# Antibody recognition of a Streptomyces DUF2267 protein

A surface that mixes acids, bases and hydrocarbon poses a chemical problem: a partner must cover the nonpolar parts without stranding a charge or crowding like against like. This site, on a DUF2267 domain-containing protein from Streptomyces, combined such a mixture with both helices and loops. The binder was an antibody Fv.

Target sequence, possibly a single domain: MSATHTAEFEHVIHTANIWLKAVSEALETEDRHLAHRVLRTWLHTLRDRLTVDAAANFAAQLPELLRGVYYDGWVPSSVPVKYDRTAFVNRFAQEAMVSTEAVPRIVPAVTDTVRGRLSPGQLDRAMEQLPHGVRTLFEPAPVSA

Starting Fv: VH: EVQLVESGGGLVQPKGSLKLSCAASGFTISDYRQNWVRQAPGKGLEWVARISFLIITQVTYYADSVKDRFTISRDDSQSMLYLQMNNLKTEDTAMYYCVRGEFGYWGQGTSVTVSS VL: DIQMTQSPASLSASVGETVTITCRASGNIYYRLAWFQQKQGKSPQLLVYNTNRLVDGVPSRFSGSGSGTQYSLKINSLQPEDFGSYYCQHGGGRTATFGGGTKLEIK

The predicted pose of the binder on its target:
Amino acid sequence: MSATHTAEFEHVIHTANIWLKAVSEALETEDRHLAHRVLRTWLHTLRDRLTVDAAANFAAQLPELLRGVYYDGWVPSSVPVKYDRTAFVNRFAQEAMVSTEAVPRIVPAVTDTVRGRLSPGQLDRAMEQLPHGVRTLFEPAPVSA
Amino acid sequence: EVQLVESGGGLVQPKGSLKLSCAASGFTISDYRQNWVRQAPGKGLEWVARISFLIITQVTYYADSVKDRFTISRDDSQSMLYLQMNNLKTEDTAMYYCVRGEFGYWGQGTSVTVSS
Amino acid sequence: DIQMTQSPASLSASVGETVTITCRASGNIYYRLAWFQQKQGKSPQLLVYNTNRLVDGVPSRFSGSGSGTQYSLKINSLQPEDFGSYYCQHGGGRTATFGGGTKLEIK
């Protein structure tokens, strides 16, 4: 491991670690690998449901290192990937290596954490592009309509 | 329809114990965090305890004022939430509410009076 | 622990007036702020969550706003049924904290 690094890279890593710590706390776990896997999956599954322009606009709000994580493996010519709630849950569970039963608890917890770390309204713009069944997975209402 | 119904309140002497119950219906109790919130007569709302079950294991949290004296628990098969209250103090006198995790659904409360 | 300071403690207003209740957190609560209404002898009811999201069925004269440590509930065109107590609440972490409450009395 190199002992040499720059203050800019230290800042980028520190900021990403703050987000990972916040996600691990929201997931009520000390497992940082799980927190990273869940955050990566959350970013990828949201990214892939957005248009190219919306995905880029959302990315601009992310810390630099997490923006790199967000873009990893992105296929712009294939988006938006039009999956419904069931397909979203199955894809999330597979990529994050969590049970499908846990996904409806995990996704809102991550959404709440990310919302607090972004500029006002930025997450809402992304969420407006989701079909109702997927959007309510990210942002369930506290009281049924 | 979502319903939360508390029971088990009453009059108890200081240093005594009491166990509150909350019957939950209309949802799967393990899908949500659960809370107890209390309100002393003429006073504001005070959060007491939370039980969470997000990924692998349940986790419990308590307000400092009740820590080590109160225990929140649940029984998934009976759809019940509990609050075991030990070493009760006059300051614990309150209406106790069972509240689903996002605070959208509240029970009607059960009254606890701690008095000599 | 995050502390929530709510003001005013009591407020009197006439029907048709606009009132604002404020809540200050001791640290950044990242928009995880809710508002509750409690009428005499009843359980609290959630009005607003995540700062500015109204619960379905809550009249549009209610609105929430804020960021960082400062949050507000605004009631436009006050109606007689709005009488009661109001509480802010931070509940987004491992614990939850309520503000001290505001008693809204209709003149």
């Amino acid at each position: 491991m190199s002992a040499t690094h720059t203050a800019e890279f230290e800042h980028v890593i520190h900021t990403a670690n703050i987000w990972l710590k916040a996600v691990s706390e929201a997931l009520e776990t000390e497992d940082r690998h799980l927190a990273h896997r869940v955050l990566r999956t959350w970013l990828h599954t949201l990214r892939d449901r957005l248009t190219v322009d919306a995905a880029a606009n959302f990315a601009a709000q992310l810390p630099e290192l997490l923006r790199g994580v967000y873009y990893d493996g992105w296929v712009p010519s294939s988006v938006p990937v039009k999956y419904d709630r069931t397909a979203f849950v199955n894809r999330f569970a597979q990529e994050a290596m969590v049970s499908t039963e846990a996904v409806p608890r995990i996704v809102p917890a991550v959404t709440d954490t990310v919302r607090g770390r972004l500029s006002p309204g930025q997450l809402d713009r992304a969420m407006e592009q989701l079909p109702h069944g997927v959007r309510t997975l990210f942002e369930p209402a506290p009281v049924s309509a | 329809e979502v319903q939360l119904v508390e029971s088990g309140g009453g009059l108890v002497q200081p240093k005594g114990s009491l166990k509150l119950s909350c019957a939950a219906s209309g949802f799967t109790i393990s899908d949500y965090r659960q809370n107890w919130v209390r309100q002393a007569p003429g006073k504001g709302l005070e959060w007491v305890a939370r039980i969470s079950f997000l990924i692998i294991t349940q986790v419990t949290y308590y307000a400092d004022s009740v820590k080590d004296r109160f225990t929140i628990s649940r029984d998934d098969s009976q759809s019940m939430l509990y609050l075991q209250m030990n070493n009760l103090k006059t300051e614990d006198t309150a209406m106790y509410y069972c509240v689903r995790g996002e605070f959208g659904y509240w029970g009607q409360g059960t009254s606890v009076t701690v008095s000599s | 622990d995050i502390q929530m300071t709510q003001s005013p403690a009591s407020l009197s207003a006439s029907v048709g007036e606009t009132v604002t209740i404020t809540c200050r957190a001791s640290g950044n609560i990242y928009y995880r702020l809710a508002w509750f209404q409690q009428k005499q002898g009843k359980s609290p009811q959630l009005l607003v969550y995540n700062t500015n999201r109204l619960v379905d069925g809550v009249p549009s004269r209610f609105s929430g706003s804020g960021s960082g440590t400062q949050y507000s509930l605004k009631i436009n065109s006050l109606q007689p049924e709005d009488f009661g107590s109001y509480y802010c609440q931070h509940g987004g972490g491992r614990t939850a904290t309520f503000g001290g409450g505001t008693k809204l009395e209709i003149k």

All structures and outcomes here were computed, and none was measured at the bench. Numbering is sequential along each chain. Antibody residues are marked heavy or light, and unmarked residues are the target's. Each variant was built on and compared with the baseline, the best design so far.

## 1. Heavy 53, 54, 55 and 104

The first variant put tyrosine in place of heavy Phe53, aspartate in place of heavy Leu54, leucine in place of heavy Ile55 and threonine in place of heavy Gly104. Heavy Phe53 and heavy Leu54 made backbone hydrogen bonds to Arg105, and the leucine lay against Glu28 and Arg105. Heavy Ile55 touched Leu27, Leu34 and Ile106, while the glycine grazed Pro142 and Val143.

The swaps were predicted to destabilize the complex severely, leaving no reliable pose. An aspartate beside Glu28 may have been repelled, though its effect was not isolated.

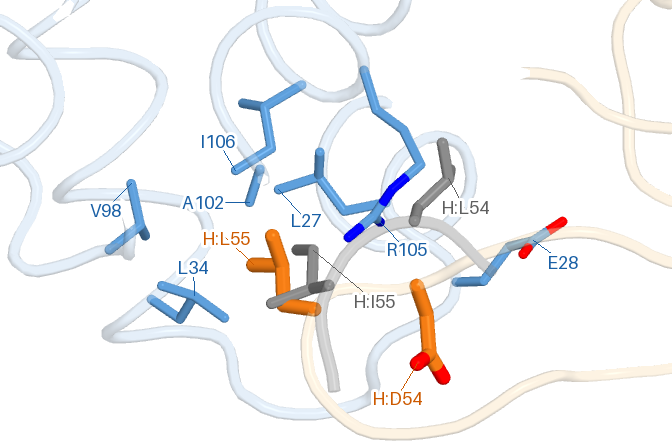
Heavy Asp54 and Leu55 near target Leu27, Glu28, Leu34 and Arg105, with old side chains gray, new ones orange and target residues blue. Only one of the repeated predictions is pictured each time, with dashes for its possible hydrogen bonds; only those that persist from model to model count as bonds in the text.

## 2. Heavy 34, 54 and 105, light 31

This variant had methionine in place of heavy Gln34, isoleucine in place of heavy Leu54, phenylalanine in place of heavy Tyr105 and arginine in place of light Tyr31. The glutamine had no steady contact, and the leucine met Glu28 and Arg105. Heavy Tyr105 touched Val143 and hydrogen-bonded to the Ser144 backbone, while light Tyr31 covered Gly116 and Pro120.

The combination was predicted to be beneficial and became the baseline. Heavy Ile54 kept the leucine's contacts and added Leu27 and Ile106. Light Arg31 retained Pro120 and hydrogen-bonded to the backbone of Arg115 and Leu118. Heavy Phe105 kept Val143, heavy Arg100 took over the Ser144 bond, and heavy Val2 reached Ala145. Heavy Met34 still lacked a steady partner. Fuller nonpolar packing and new backbone bonds plausibly shared the credit.

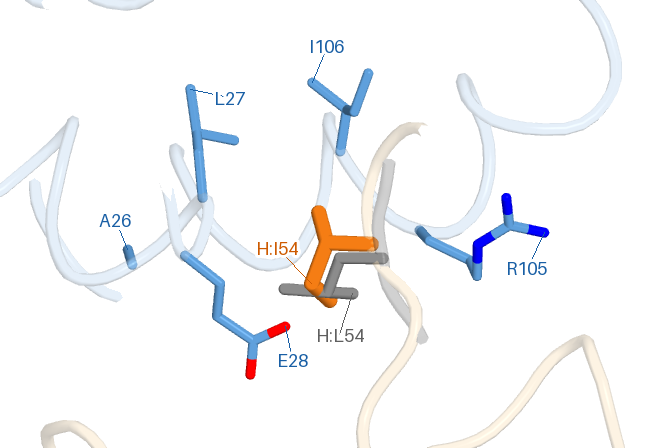
Isoleucine in place of heavy Leu54, with target Leu27, Glu28, Arg105 and Ile106.

## 3. Heavy 31 and 33, light 30 and 53

Next came methionine in place of heavy Asp31, tyrosine in place of heavy Arg33, leucine in place of light Tyr30 and lysine in place of light Arg53. The aspartate formed a salt bridge with Arg105, heavy Arg33 brushed Glu28, and the tyrosine rested on Gly116 and Arg117. Light Arg53 paired with Asp124 and Glu139 but sat near the like-charged Arg115.

The set was predicted to be highly damaging. With no dependable pose, the cause was uncertain, although the lost heavy-chain charges and light-chain ring were candidates.

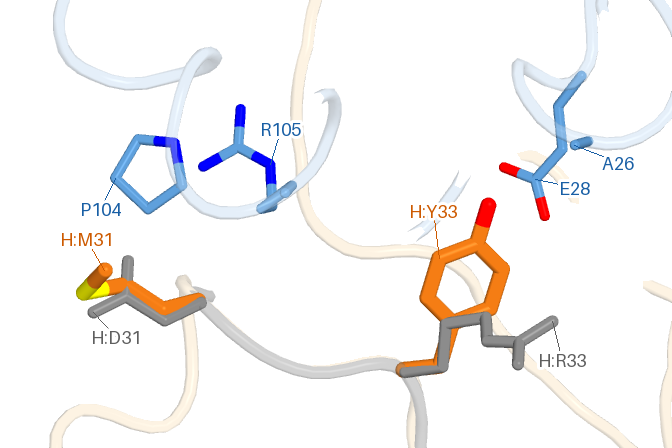
Heavy Met31 and Tyr33, laid onto the baseline pose near target Glu28 and Arg105.

## 4. Heavy 31, 52 and 53, light 55

The swaps were glutamate in place of heavy Asp31, arginine in place of heavy Ser52, tryptophan in place of heavy Phe53 and phenylalanine in place of light Val55. The aspartate and heavy Phe53 engaged Arg105, the serine hydrogen-bonded to Glu28, and the valine touched Val143.

A strongly deleterious result was predicted, and the Fv found no convincing placement. Every replacement was larger, which suggested crowding.

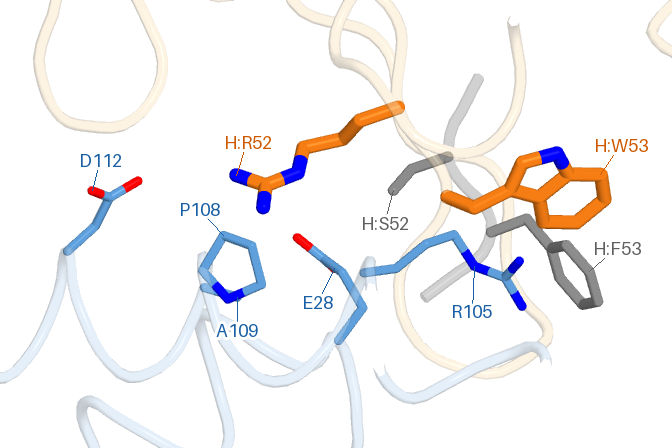
Heavy Arg52 and Trp53 with target Glu28, Arg105 and Pro108.

## 5. Light 31 and 32

This variant carried proline in place of light Arg31 and lysine in place of light Arg32. The former touched Pro120 and the backbone of Arg115 and Leu118; the latter lay near another positive charge, Arg117.

The pair was predicted to destabilize the complex greatly, and the pose became uncertain. Proline cannot donate hydrogen bonds and may also have distorted the loop.

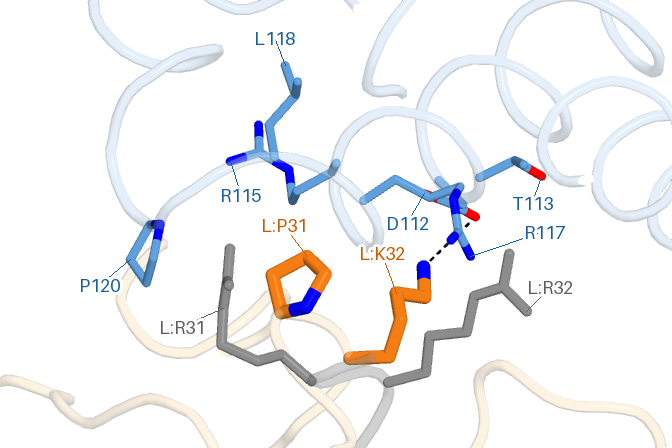
Light Pro31 and Lys32 with target Arg115, Arg117, Leu118 and Pro120.

## 6. Heavy 53 and 102

Leucine in place of heavy Phe53 accompanied proline in place of heavy Glu102. The phenylalanine had packed against Arg105 and bonded to it through the backbone, and the glutamate had rested on Pro142.

These swaps were predicted to be very damaging. Both new residues kept their packing partners, but the backbone bond vanished, heavy Ile54 left Leu27 and Glu28, and heavy Val2 left Ala145. Heavy Arg33 gained a salt bridge with Glu28 and a bond to the Ala26 backbone, apparently too little to offset the loosened packing.

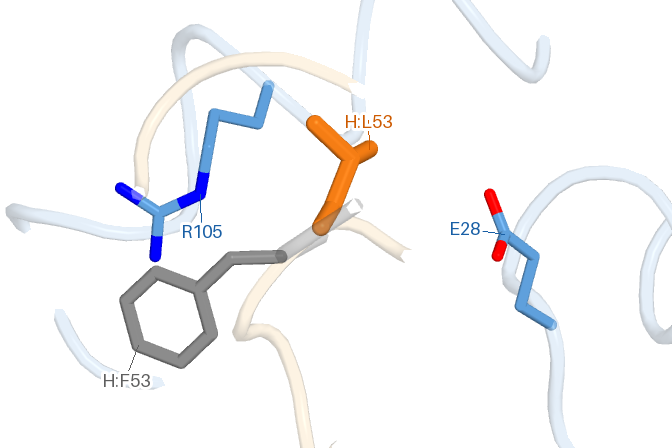
Leucine in place of heavy Phe53, with target Glu28 and Arg105.

## 7. Light 50 and 53

Here the swaps were alanine in place of light Asn50, which grazed Asp112 and Arg115, and tyrosine in place of light Arg53, which bridged to Asp124 and Glu139 close to Arg115.

The variant was predicted to stabilize the complex and was carried forward as the baseline. Light Tyr53 lay against Asp124 and hydrogen-bonded to it, light Ala50 only brushed Arg115, and heavy Phe105 gained contact with Ser144. Relief of repulsion near Arg115 may have outweighed the lost salt bridges, though the alanine could also have contributed.

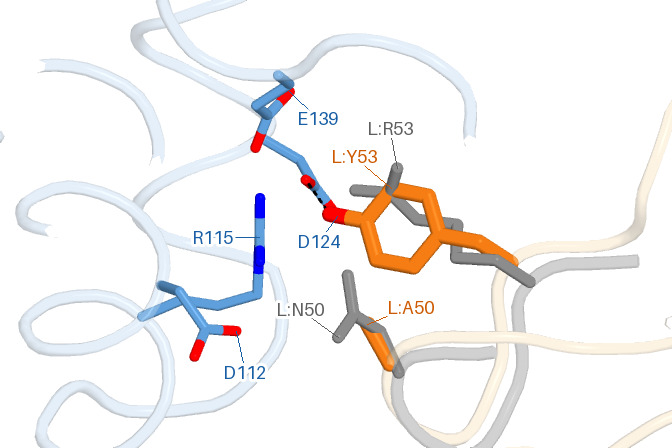
Light Ala50 and Tyr53 with target Asp112, Arg115, Asp124 and Glu139.

## 8. Heavy 53 and 55, light 49 and 53

This variant combined tyrosine in place of heavy Phe53, valine in place of heavy Ile55, arginine in place of light Tyr49 and phenylalanine in place of light Tyr53. The old residues had touched, respectively, Arg105, the cluster of Leu27, Leu34 and Ile106, Pro142, and Asp124.

Together the swaps were predicted to be severely deleterious. Heavy Tyr53 and light Arg49 kept their partners, but the shorter valine missed Leu34. Light Phe53, lacking a hydroxyl, lay on Arg115 and Asp124 without a hydrogen bond. Heavy Val2, heavy Arg100 and heavy Glu102 also released the target's C-terminal tail, so several losses probably added up.

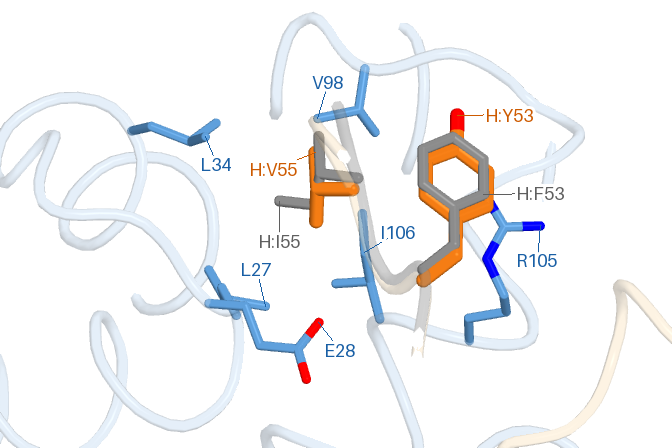
Heavy Tyr53 and Val55 with target Leu27, Leu34, Arg105 and Ile106.

## 9. Heavy 31 and 104, light 31 and 49

Glycine in place of heavy Asp31 and threonine in place of heavy Gly104 joined valine in place of light Arg31 and histidine in place of light Tyr49. In this baseline the aspartate only skimmed Arg105, and heavy Gly104 skimmed Pro142 and Val143. The arginine touched Pro120 and the tyrosine Pro142.

The prediction was again of major damage. Heavy Gly31 stayed marginal, heavy Thr104 had no steady contact, light Val31 met Arg115 instead of Pro120, and light His49 kept Pro142. Heavy Arg33 paired with Glu28 and light Val55 reached Pro142, but heavy Val2, heavy Arg100 and heavy Glu102 lost the tail, a possible cause of the decline.

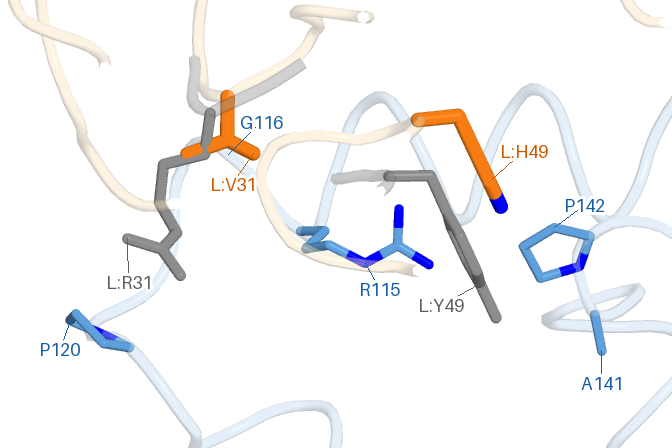
Light Val31 and His49 with target Arg115, Pro120 and Pro142.

## 10. Heavy 102, light 31

The variant placed arginine in place of heavy Glu102, which touched Pro142, and isoleucine in place of light Arg31, which touched Pro120.

It was predicted to be deleterious, though less so than the preceding variant. Heavy Arg102 kept Pro142 and added a salt bridge with Asp112 and a backbone bond with Ala145. Light Ile31 traded Pro120 for Arg115 and Gly116. Along the tail, heavy Tyr32 replaced heavy Val2 at Ala145, heavy Arg100 moved from Ser144 to Val143, and heavy Phe105 lost Val143. This mixed exchange did not clearly explain the result.

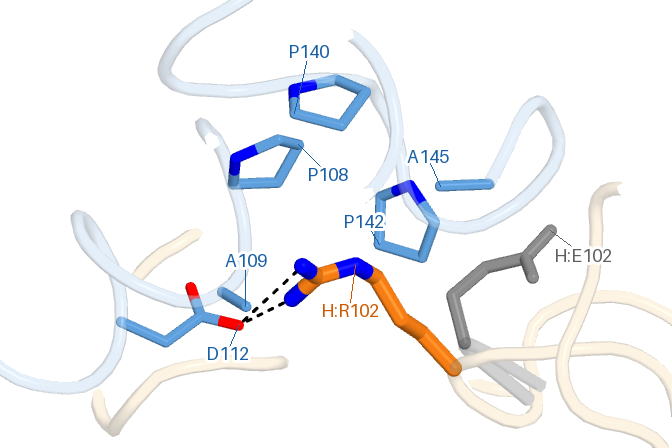
Arginine in place of heavy Glu102, with target Asp112, Pro142 and Ala145.

## 11. Light 49 and 55

Methionine in place of light Tyr49 came with threonine in place of light Val55. The originals lay against Pro142 and Val143, respectively.

The complex was predicted to be sharply destabilized, with no trustworthy pose. Proline stacks well on aromatic rings, so removing one while adding a hydroxyl beside Val143 may have spoiled the tail's nonpolar seat.

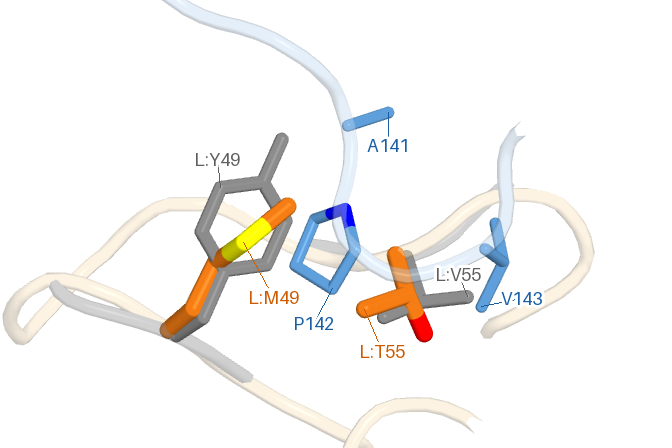
Light Met49 and Thr55, laid onto the baseline pose beside target Pro142 and Val143.

## 12. Heavy 53 and 57

This variant had threonine in place of heavy Phe53, the partner of Arg105, and asparagine in place of heavy Thr57, which hardly reached Glu28.

The pair was predicted to be highly deleterious and gave no settled arrangement. Losing the ring against Arg105 seemed the likelier cause, although neither swap was tested alone.

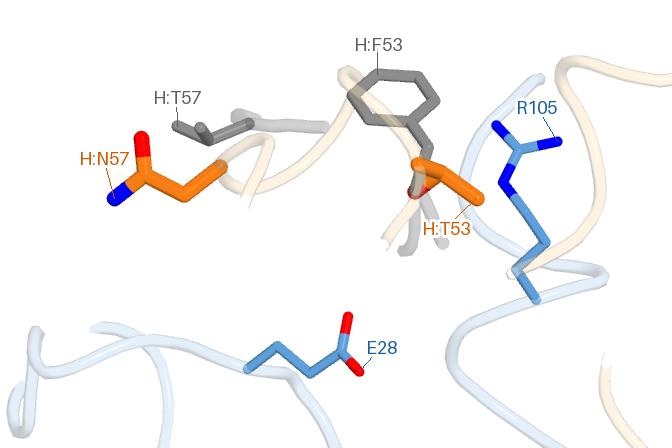
Heavy Thr53 and Asn57 with target Glu28 and Arg105.

## 13. Heavy 52 and 102, light 30 and 31

The swaps were lysine in place of heavy Ser52, tyrosine in place of heavy Glu102, aspartate in place of light Tyr30 and threonine in place of light Arg31. In order, the originals had engaged Glu28, Pro142, Gly116 with Arg117, and Pro120.

They were predicted to be extremely damaging, and no credible pose emerged. Lysine near Glu28 and aspartate near Arg117 offered complementary charges, but these perhaps could not make up for altered shape.

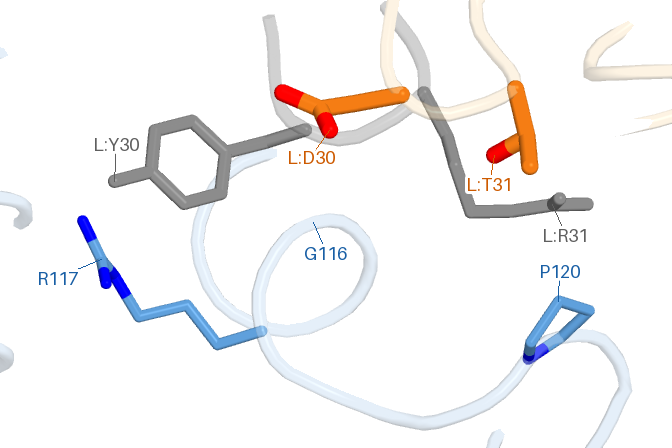
Light Asp30 and Thr31 with target Gly116, Arg117 and Pro120.

## 14. Heavy 52, light 49

Tyrosine in place of heavy Ser52 was paired with tryptophan in place of light Tyr49. The serine had hydrogen-bonded to Glu28, and light Tyr49 had covered Pro142.

A large destabilization was predicted, without a well-defined pose. Either bulkier side chain may have exceeded the available room.

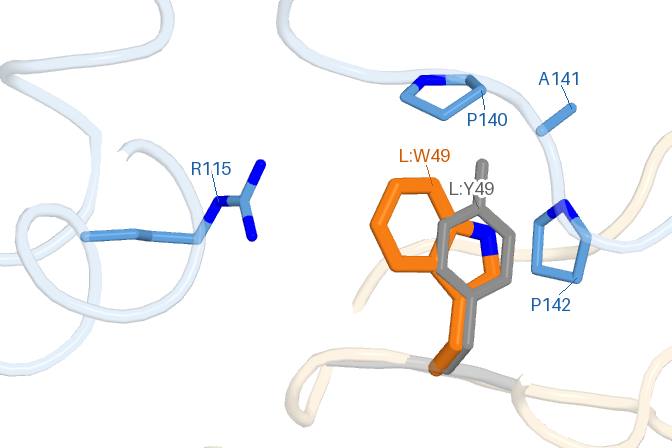
Light Trp49, laid onto the baseline pose near target Arg115, Pro140 and Pro142.

## The resulting design

Variant 7 was the best overall, predicted to be far more advantageous than the start and modelled with a confident interface. It carried heavy Met34, Ile54 and Phe105 and light Arg31, Ala50 and Tyr53.

Final Fv: VH: EVQLVESGGGLVQPKGSLKLSCAASGFTISDYRMNWVRQAPGKGLEWVARISFIIITQVTYYADSVKDRFTISRDDSQSMLYLQMNNLKTEDTAMYYCVRGEFGFWGQGTSVTVSS VL: DIQMTQSPASLSASVGETVTITCRASGNIYRRLAWFQQKQGKSPQLLVYATNYLVDGVPSRFSGSGSGTQYSLKINSLQPEDFGSYYCQHGGGRTATFGGGTKLEIK

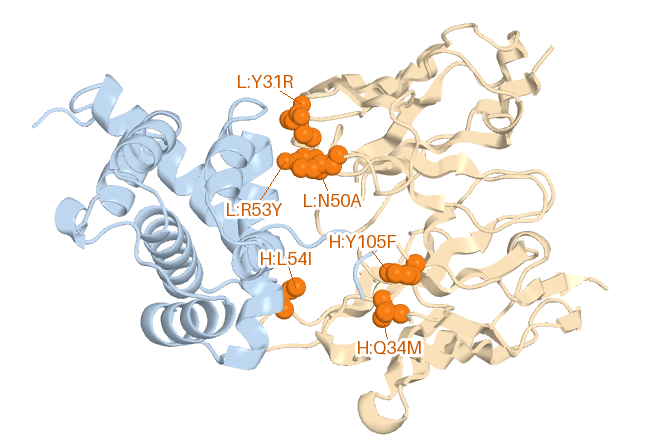
The final complex, with the target pale blue, the Fv pale orange and side chains differing from the start as orange spheres.

## What the target asked of a binder

The predictions favored branched nonpolar side chains at heavy 54 to 56 against Leu27, Leu34 and Ile106, and phenylalanine at heavy 53 against Arg105. Glu28 took hydrogen bonds from a small serine at heavy 52 and a tyrosine at heavy 61.

On the light chain, they favored tyrosine at 30 over Gly116 and Arg117, a long arginine at 31 reaching Pro120, arginine at 32 pairing with Asp112, and a neutral hydrogen-bonding ring at 53 for Asp124.

The tail was best seated with Pro142 against light Leu46, light Tyr49 and heavy Glu102, and Val143 against light Val55 and heavy Phe105. Heavy Arg100 and heavy Tyr32 bonded to its backbone.

Since swaps always came in groups, the cautions remained inferences. The predictions argued against enlarging heavy Ser52, replacing heavy Phe53 or light Tyr49, shortening light Arg31, and accepting a new salt bridge at the cost of established packing.